User: What chemical problem does this site on a bacterial GrpB family protein pose for a minibinder?

Target sequence: MRFYPAEQYQAACRKMFERYERDIKKLLPNARVEHVGASSIPLTVSKGDLDIFVGIQFNELEDALERLTTLGFKEKFDTLRTPELCMLESISSDDVALQVVANGSEFECFLRFRDRLRASADLVEKYNTLKMSCEGW

Starting binder: MTEEYIVKLVRKYAKTGDPEALRELLDIGLDDEFLMYLFAVREGEGENDEQVKIAARRLYAADKRRKKEQ

Modelled complex:
């Protein structure tokens, strides 16, 4: 596993997020579409993938998933989804994953984690150190 | 069974991103520090099983502390 410094990948990830955000909002105008994961947190090392949070009403999960497949996403674990979280991955060469989350659910933890690290350079340093130790020692 | 079960959950989530494993871990009452460990092993795809076990043990210890404070 190889981690890149933020300045090497984050500008490209931000551009990619903005493109996907526009496309997702056209299909799901009421969805919360947010940049999450390492690429959304300044100074964070990452393998350079893009994670997107798509927040929807609880009863709209199935409709949202159907619409998102028209953008070239597929369910990662279609037999293992919960009512409140489904993970989609791109069928393209883009390294993009969607977390489709019921608003108000415990899976908003992706947003809370992002916000906490955005507010603390010390936590980012700890997170980078932890990730680099996971490189297979 | 709680520590050993937590190790299995963390390993499953780290290797696959399994939404049910994540839900069970969050239900134990994760704080923000544990989320850092969990997401770090997930980004490493569980390739370093020793780090998976370290993350699981930290969750187990934190969960026991919270239960004593009840």
């Amino acid at each position: 596993m190889r981690f890149y410094p933020a300045e090497q990948y984050q500008a490209a990830c931000r551009k990619m997020f903005e493109r996907y955000e526009r496309d997702i909002k056209k299909l799901l105008p009421n969805a919360r579409v947010e940049h999450v994961g390492a690429s959304s947190i300044p100074l964070t090392v990452s393998k350079g993938d893009l994670d997107i949070f798509v927040g929807i009403q609880f009863n709209e999960l199935e409709d949202a998933l159907e619409r998102l497949t028209t953008l070239g996403f597929k369910e990662k674990f279609d037999t293992l989804r919960t009512p409140e979280l489904c993970m989609l991955e791109s069928i393209s060469s883009d390294d993009v994953a969607l977390q489709v989350v019921a608003n108000g659910s415990e899976f908003e933890c992706f947003l809370r984690f992002r916000d906490r690290l955005r507010a603390s350079a010390d936590l980012v340093e700890k997170y980078n150190t932890l990730k680099m130790s996971c490189e297979g020692w | 069974m709680t520590e050993e079960y937590i190790v299995k959950l963390v390993r499953k989530y780290a290797k696959t991103g399994d939404p049910e494993a994540l839900r069970e871990l969050l239900d134990i009452g994760l704080d923000d520090e544990f989320l850092m460990y969990l997401f770090a092993v997930r980004e490493g795809e569980g390739e370093n099983d020793e780090q998976v076990k370290i993350a699981a043990r930290r969750l187990y210890a934190a969960d026991k502390r919270r239960k004593k404070e009840q």

Advisor: The site mixes exposed aromatic and aliphatic side chains with charges of both signs, so a binder has to cover greasy surface without burying an unpaired charge. Target F107, F110, F113, Y127 and L130 lie on helices, with R116, K131, D49 and K47 nearby. The binder presents mainly its second and third helices. All structures and binding outcomes here are computational estimates, not measurements.

User: With the starting binder as the template, what does D32K/Q51N do?

Advisor: This mutant is expected to be a much weaker binder. In the template, D32 on helix 3 forms salt bridges with target R112 and R116, while Q51 on helix 4 rests against target S133 and C134. Lysine would face positive charges, a plausible penalty, but the mutant has no reliable placement to check this against.

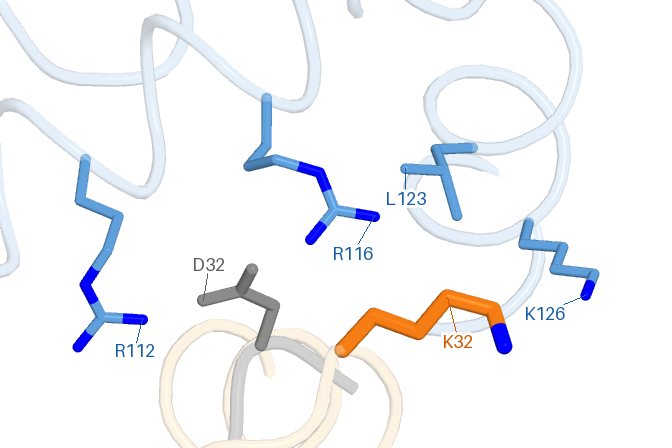
D32K overlaid on the template's pose near target R112, R116 and K126, with the old side chain gray, the new one orange and target residues blue. Throughout, dashed lines are the polar contacts of just the one model drawn; the text follows the consensus of the predictions, so the two can differ.

User: And D18T/D32E/N48R?

Advisor: A much weaker binder is expected. Binder E32 pairs with target R112 but only leans against R116. In the binder's loops, R48 loses asparagine's hydrogen bond to the target S133 backbone, and T18 gives up a faint contact with target F77. The pose also shifts, so the cause is hard to isolate.

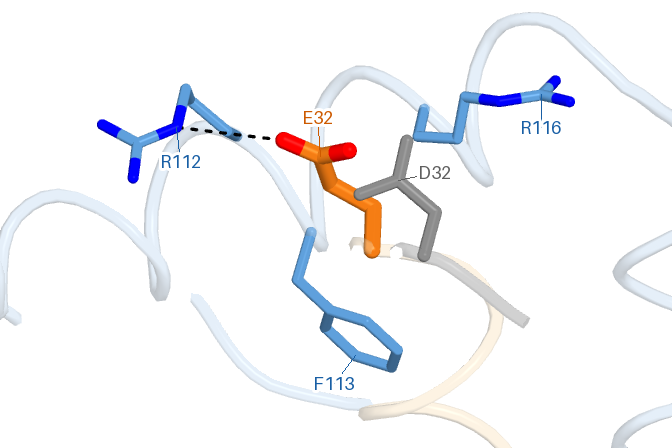
D32E with target R112, F113 and R116.

User: What about A40I/E43I in helix 3?

Advisor: The mutant is expected to bind more weakly. Binder A40 originally sits against target L130 and K131, and E43 forms a salt bridge with K131. The isoleucines end up in another pose, beside target F113, R116 and L123. Added bulk or the lost charge pair may disfavor the original fit.

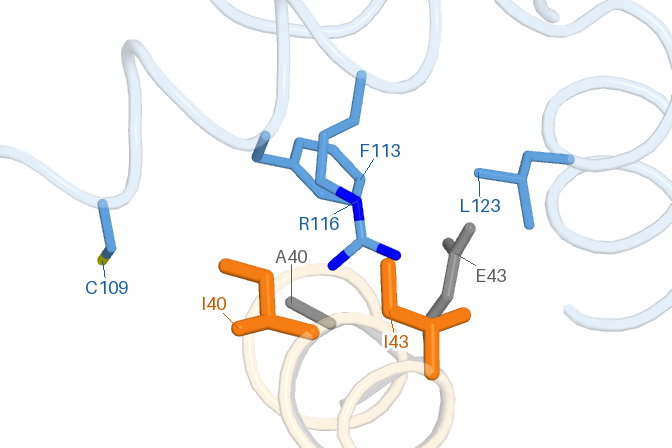
A40I/E43I near target F113, R116 and L123, with the old binder overlaid on the new pose.

User: How does P19V/R42E fare?

Advisor: It is expected to be a far weaker binder. Template P19, in helix 2, touches target F77 and L85, while R42 in helix 3 lies near the like-charged target K76. Reversing that charge looks helpful on paper, yet no dependable pose emerges, and the old contacts do not explain why.

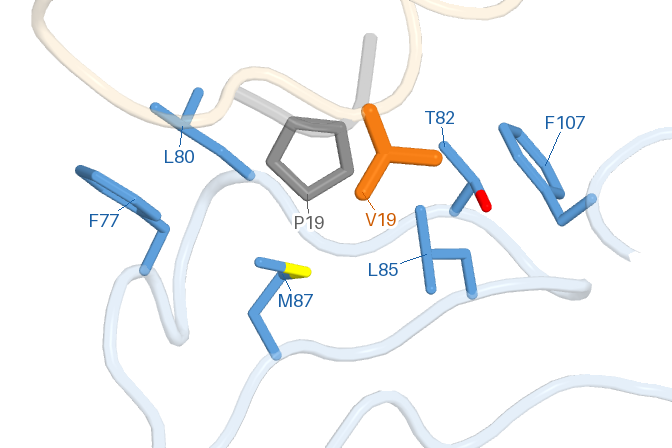
P19V overlaid on the template's pose near target F77, L80 and L85.

User: What comes of R23L/Q51V?

Advisor: Expect a weaker binder. On helix 2, L23 keeps arginine's contact with target F107 and adds E106, while V51 retains target C134 but loses S133. Trading a positive charge for a hydrocarbon beside a glutamate may be unfavorable, though either replacement could be responsible.

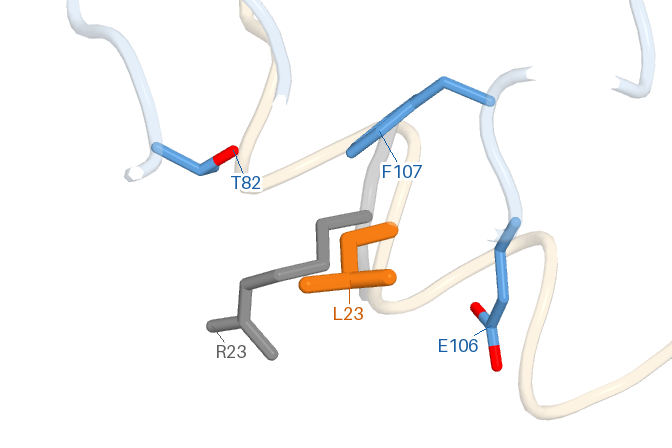
R23L with target T82, E106 and F107.

User: And N48Y/Q51A?

Advisor: Here the expectation is a much weaker binder. Neither new residue holds a steady contact, so the hydrogen bond from binder N48 to target S133 disappears. The pose shifts, and binder A40 and E43 leave target K131. The original pair may help secure this end of the interface.

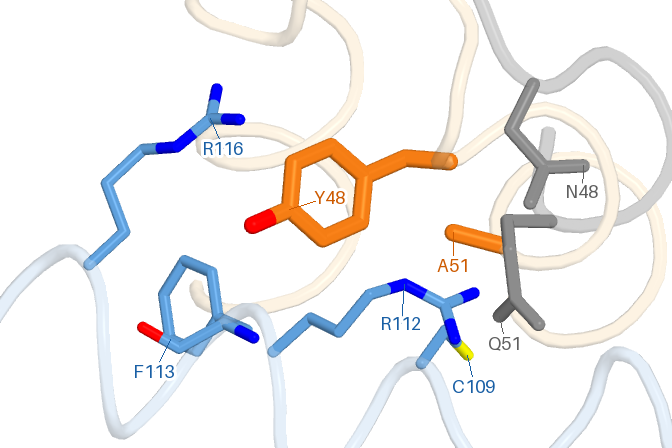
N48Y/Q51A with target R112, F113 and R116, the old binder overlaid on the new pose.

User: What does D32K/L35H/E45I give?

Advisor: It too is expected to be a much weaker binder. The binder docks differently, with K32 leaving the arginines to pair with target D49 and D51. H35 on helix 3 moves from target F113 to K131 and C134, and loop residue I45 meets F113 and R116, without glutamate's bridge to target K47. New salt bridges need not make up for a lost arrangement.

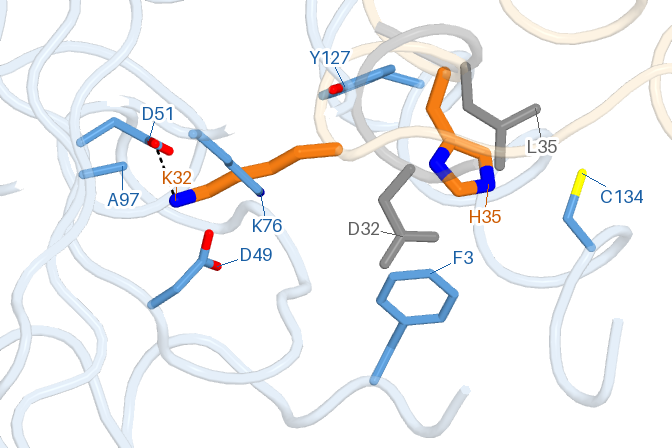
D32K/L35H near target D49, D51 and C134, with the old binder overlaid on the new pose.

User: How about L35D/V41G/E45D?

Advisor: A far weaker binder is expected, with no trustworthy placement. Aspartate puts a charge where binder L35 covers target F113, glycine removes the side chain touching target C134, and D45 shortens the reach toward target K47. Glycine may also loosen helix 3.

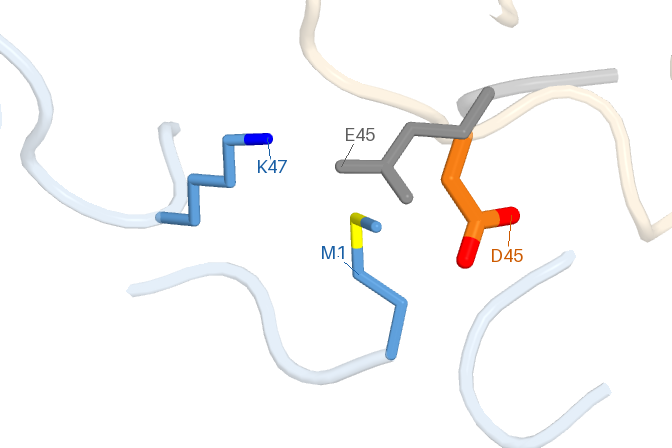
E45D with target M1 and K47.

User: What happens with L22G/F39T?

Advisor: This mutant is expected to bind much more weakly. Template L22, on helix 2, contacts target F107 and F110, and F39, on helix 3, nestles among target F110, F113 and Y127. The mutant finds no convincing pose, probably because the small replacements strip away hydrophobic surface facing these rings.

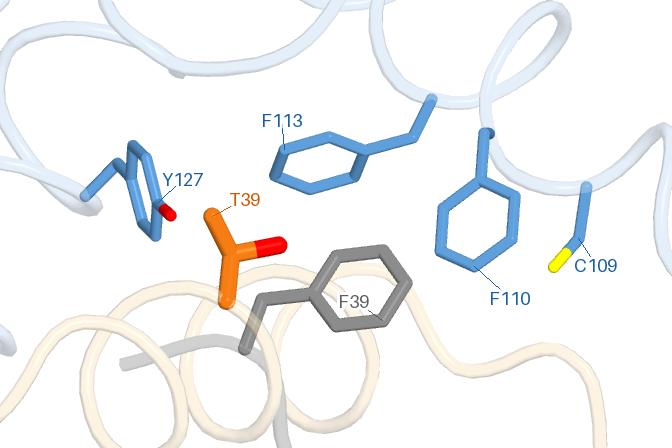
F39T overlaid on the template's pose near target F110, F113 and Y127.

User: And L30P/D32E/N48D?

Advisor: It is expected to be about as strong a binder as the template, which stays. The pose, however, is different. Loop residue P30 gains contacts with target M1 and W137, E32 bonds with target S46, K47 and K131, and D48 has no lasting partner. This says little about whether the replacements suit the original pose.

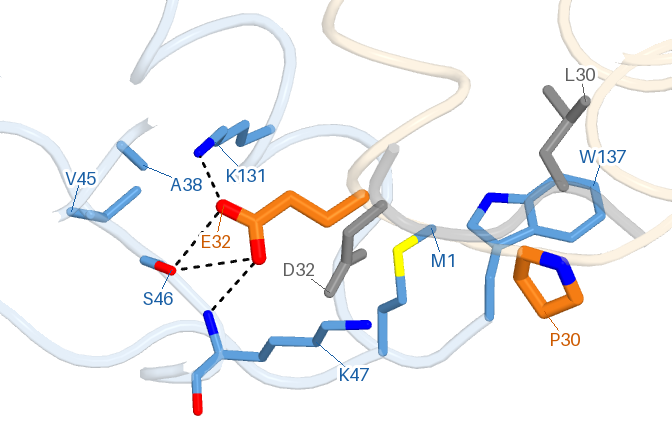
L30P/D32E near target M1, K47, K131 and W137, with the old binder overlaid on the new pose.

User: What about M36N/E43W/G44Y, all in helix 3?

Advisor: The prediction is a weaker binder. Binder M36 spans target F113, L123, K126 and Y127, whereas N36 keeps only F113 and Y127, hydrogen bonding to the latter. In a changed pose, W43 trades target K131 for L123 and K126, and Y44 meets F113 and R116, far from glycine's neighbor M1. The large rings may not fit the original arrangement.

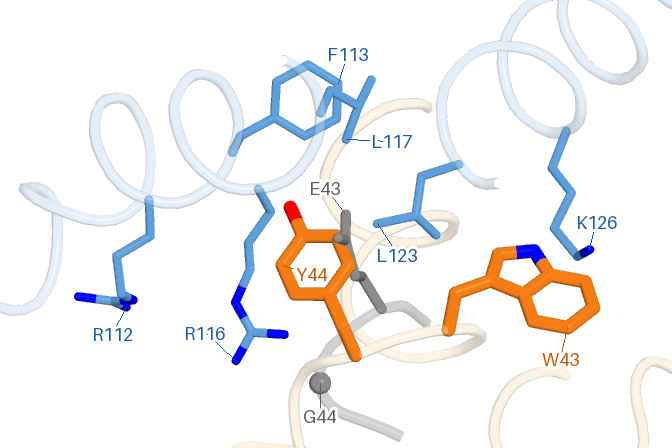
E43W/G44Y near target F113, R116, L123 and K126, with the old binder overlaid on the new pose.

User: How does L22M/F39W compare?

Advisor: It is expected to be a much weaker binder. Both replacements are hydrophobic, yet the mutant cannot be placed reliably against the aromatic patch around target F110. Together with L22G/F39T, this suggests that shape matters here as well as greasiness, although neither position is changed alone.

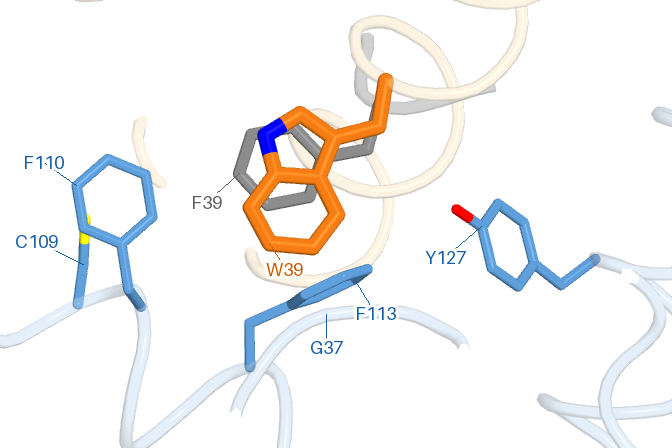
F39W with target F110, F113 and Y127.

User: And D32P/A40Q?

Advisor: Expect a far weaker binder, again without a dependable pose. Proline removes the charge that pairs with target R112 and R116 and may disturb helix 3. Glutamine brings a longer, polar side chain where alanine sits close to target L130 and K131.

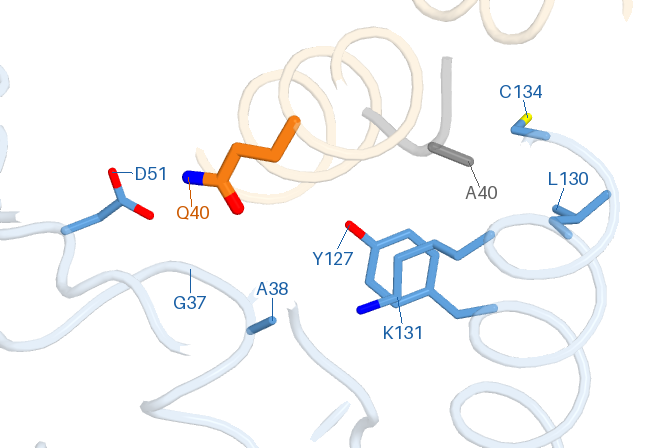
A40Q overlaid on the template's pose near target Y127, L130 and K131.

User: What does A40M/N48P do?

Advisor: That mutant is expected to bind much more weakly. The binder relocates, taking M40 to target F113, R116 and L117, while P48 makes no stable contact and cannot donate asparagine's hydrogen bond. Isoleucine, glutamine and methionine at binder position 40 all accompany losses, hinting at limited room.

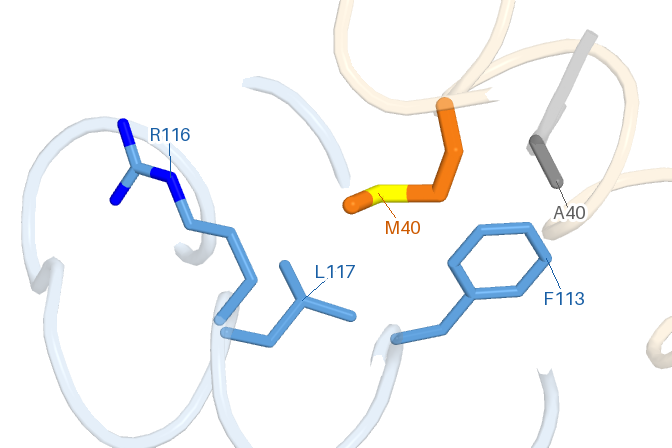
A40M near target F113, R116 and L117, with the old binder overlaid on the new pose.

User: What about D18S/P19A/Q51L?

Advisor: This one is expected to be a stronger binder and becomes the template. Binder A19 forms a backbone hydrogen bond with target T79, keeps L85 and gains R81. S18 brushes target T79 and L80, L51 moves from target S133 and C134 to hydrophobic L130, and binder T16 leaves target F77. Removing proline frees a backbone NH, which may allow the new bond. Valine has one too, but its mutant carries R42E and a bulkier side chain. No single replacement can take the credit.

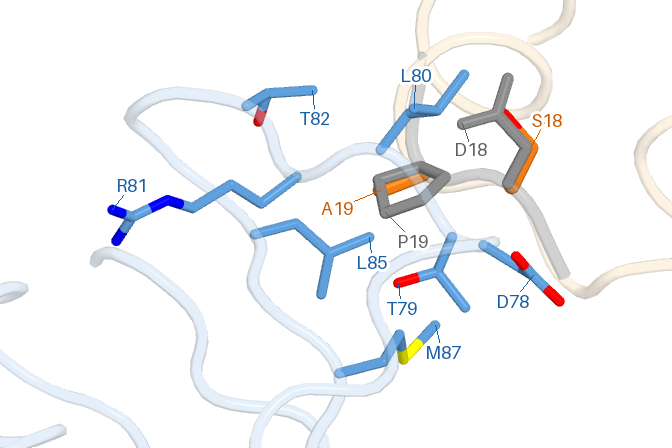
D18S/P19A with target T79, L80, R81 and L85.

User: On that template, what does F34E/D63Y give?

Advisor: A stronger binder is expected, so this mutant is the new template. Neither position 34 in helix 3 nor position 63 in helix 4 touches the target consistently, before or after, and binder A40 loses its contact with target K131. The contacts do not explain the gain, which might come through the binder's own fold.

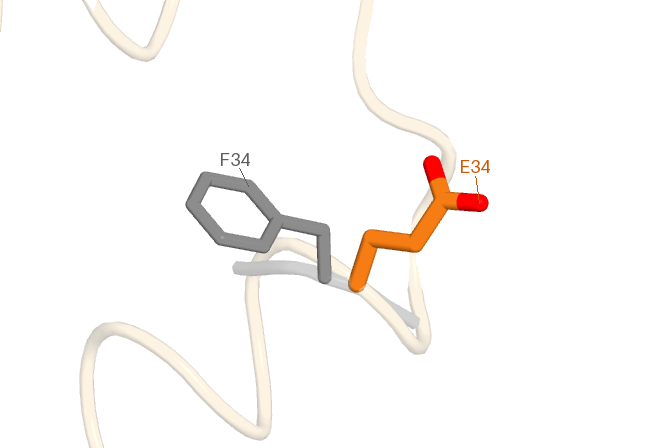
F34E, with no target residue close enough to be drawn.

User: And S18D/G44K?

Advisor: It is expected to be a much weaker binder than the current template. The restored D18 loses serine's light contact with target T79 and L80. The pose changes, placing K44 near the like-charged target R116, where glycine had grazed M1 and C134. As with tyrosine, a large side chain at binder position 44 may be hard to accommodate.

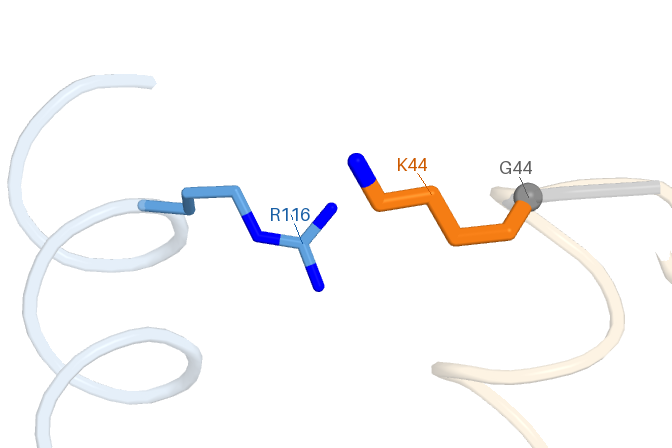
G44K near target R116, with the old binder overlaid on the new pose.

User: What comes of E43K/E47Q?

Advisor: The mutant is expected to be a comparable binder, and the template stays. Binder K43 turns a like-charge approach to target D49 and D51 into salt bridges while still touching K131. Loop residue Q47 meets target W137, where glutamate skimmed M1. The better charge pairing brings no clear predicted gain, perhaps offset by the neighboring target lysine.

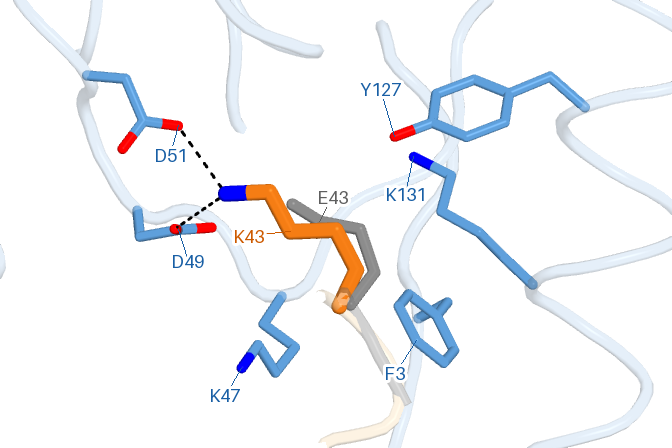
E43K with target D49, D51 and K131.

User: Which design is best overall?

Advisor: The one carrying D18S/P19A/F34E/Q51L/D63Y, which is expected to be a much stronger binder than the start and has a confidently modelled interface.

Final binder: MTEEYIVKLVRKYAKTGSAEALRELLDIGLDDEELMYLFAVREGEGENDELVKIAARRLYAAYKRRKKEQ

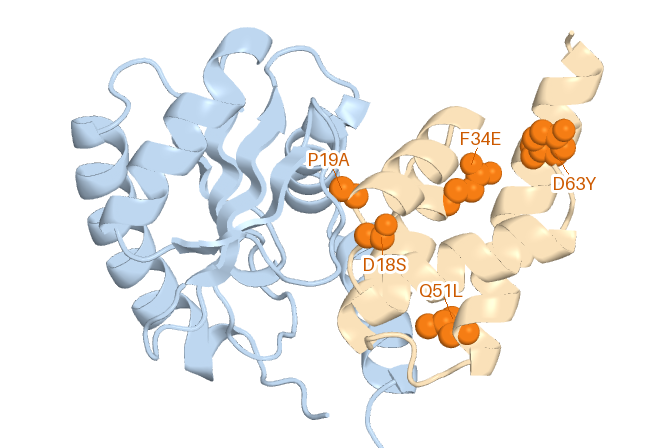
The final complex, with the target pale blue, the binder pale orange and side chains that differ from the start as orange spheres.

User: So what does this target want from a binder?

Advisor: The predictions favor a closely fitted hydrophobic center. Binder L22 and L26 cover the region around target F107, while L35, M36 and F39 cover F113 and its neighbors, with Y37 and a small A40 against L130.

At the edges, they favor polar anchors: binder D32 paired with target R116, E33 with K126, E45 with K47, and N48 bonded to the S133 backbone. Small residues at binder 18 and 19 accompany backbone bonds from A19 and E20 to target T79 and L80. Leucine at 51, glutamate at 34 and tyrosine at 63 belong to the favored design, though their separate roles are unclear, and position 43 appears to accept either charge.

The predictions disfavor resizing binder 22 and 39 together, polar replacements at 35 or 36, bulk at 40 or 44, and lysine or proline at 32. Since every mutant combines replacements, these preferences remain inferences.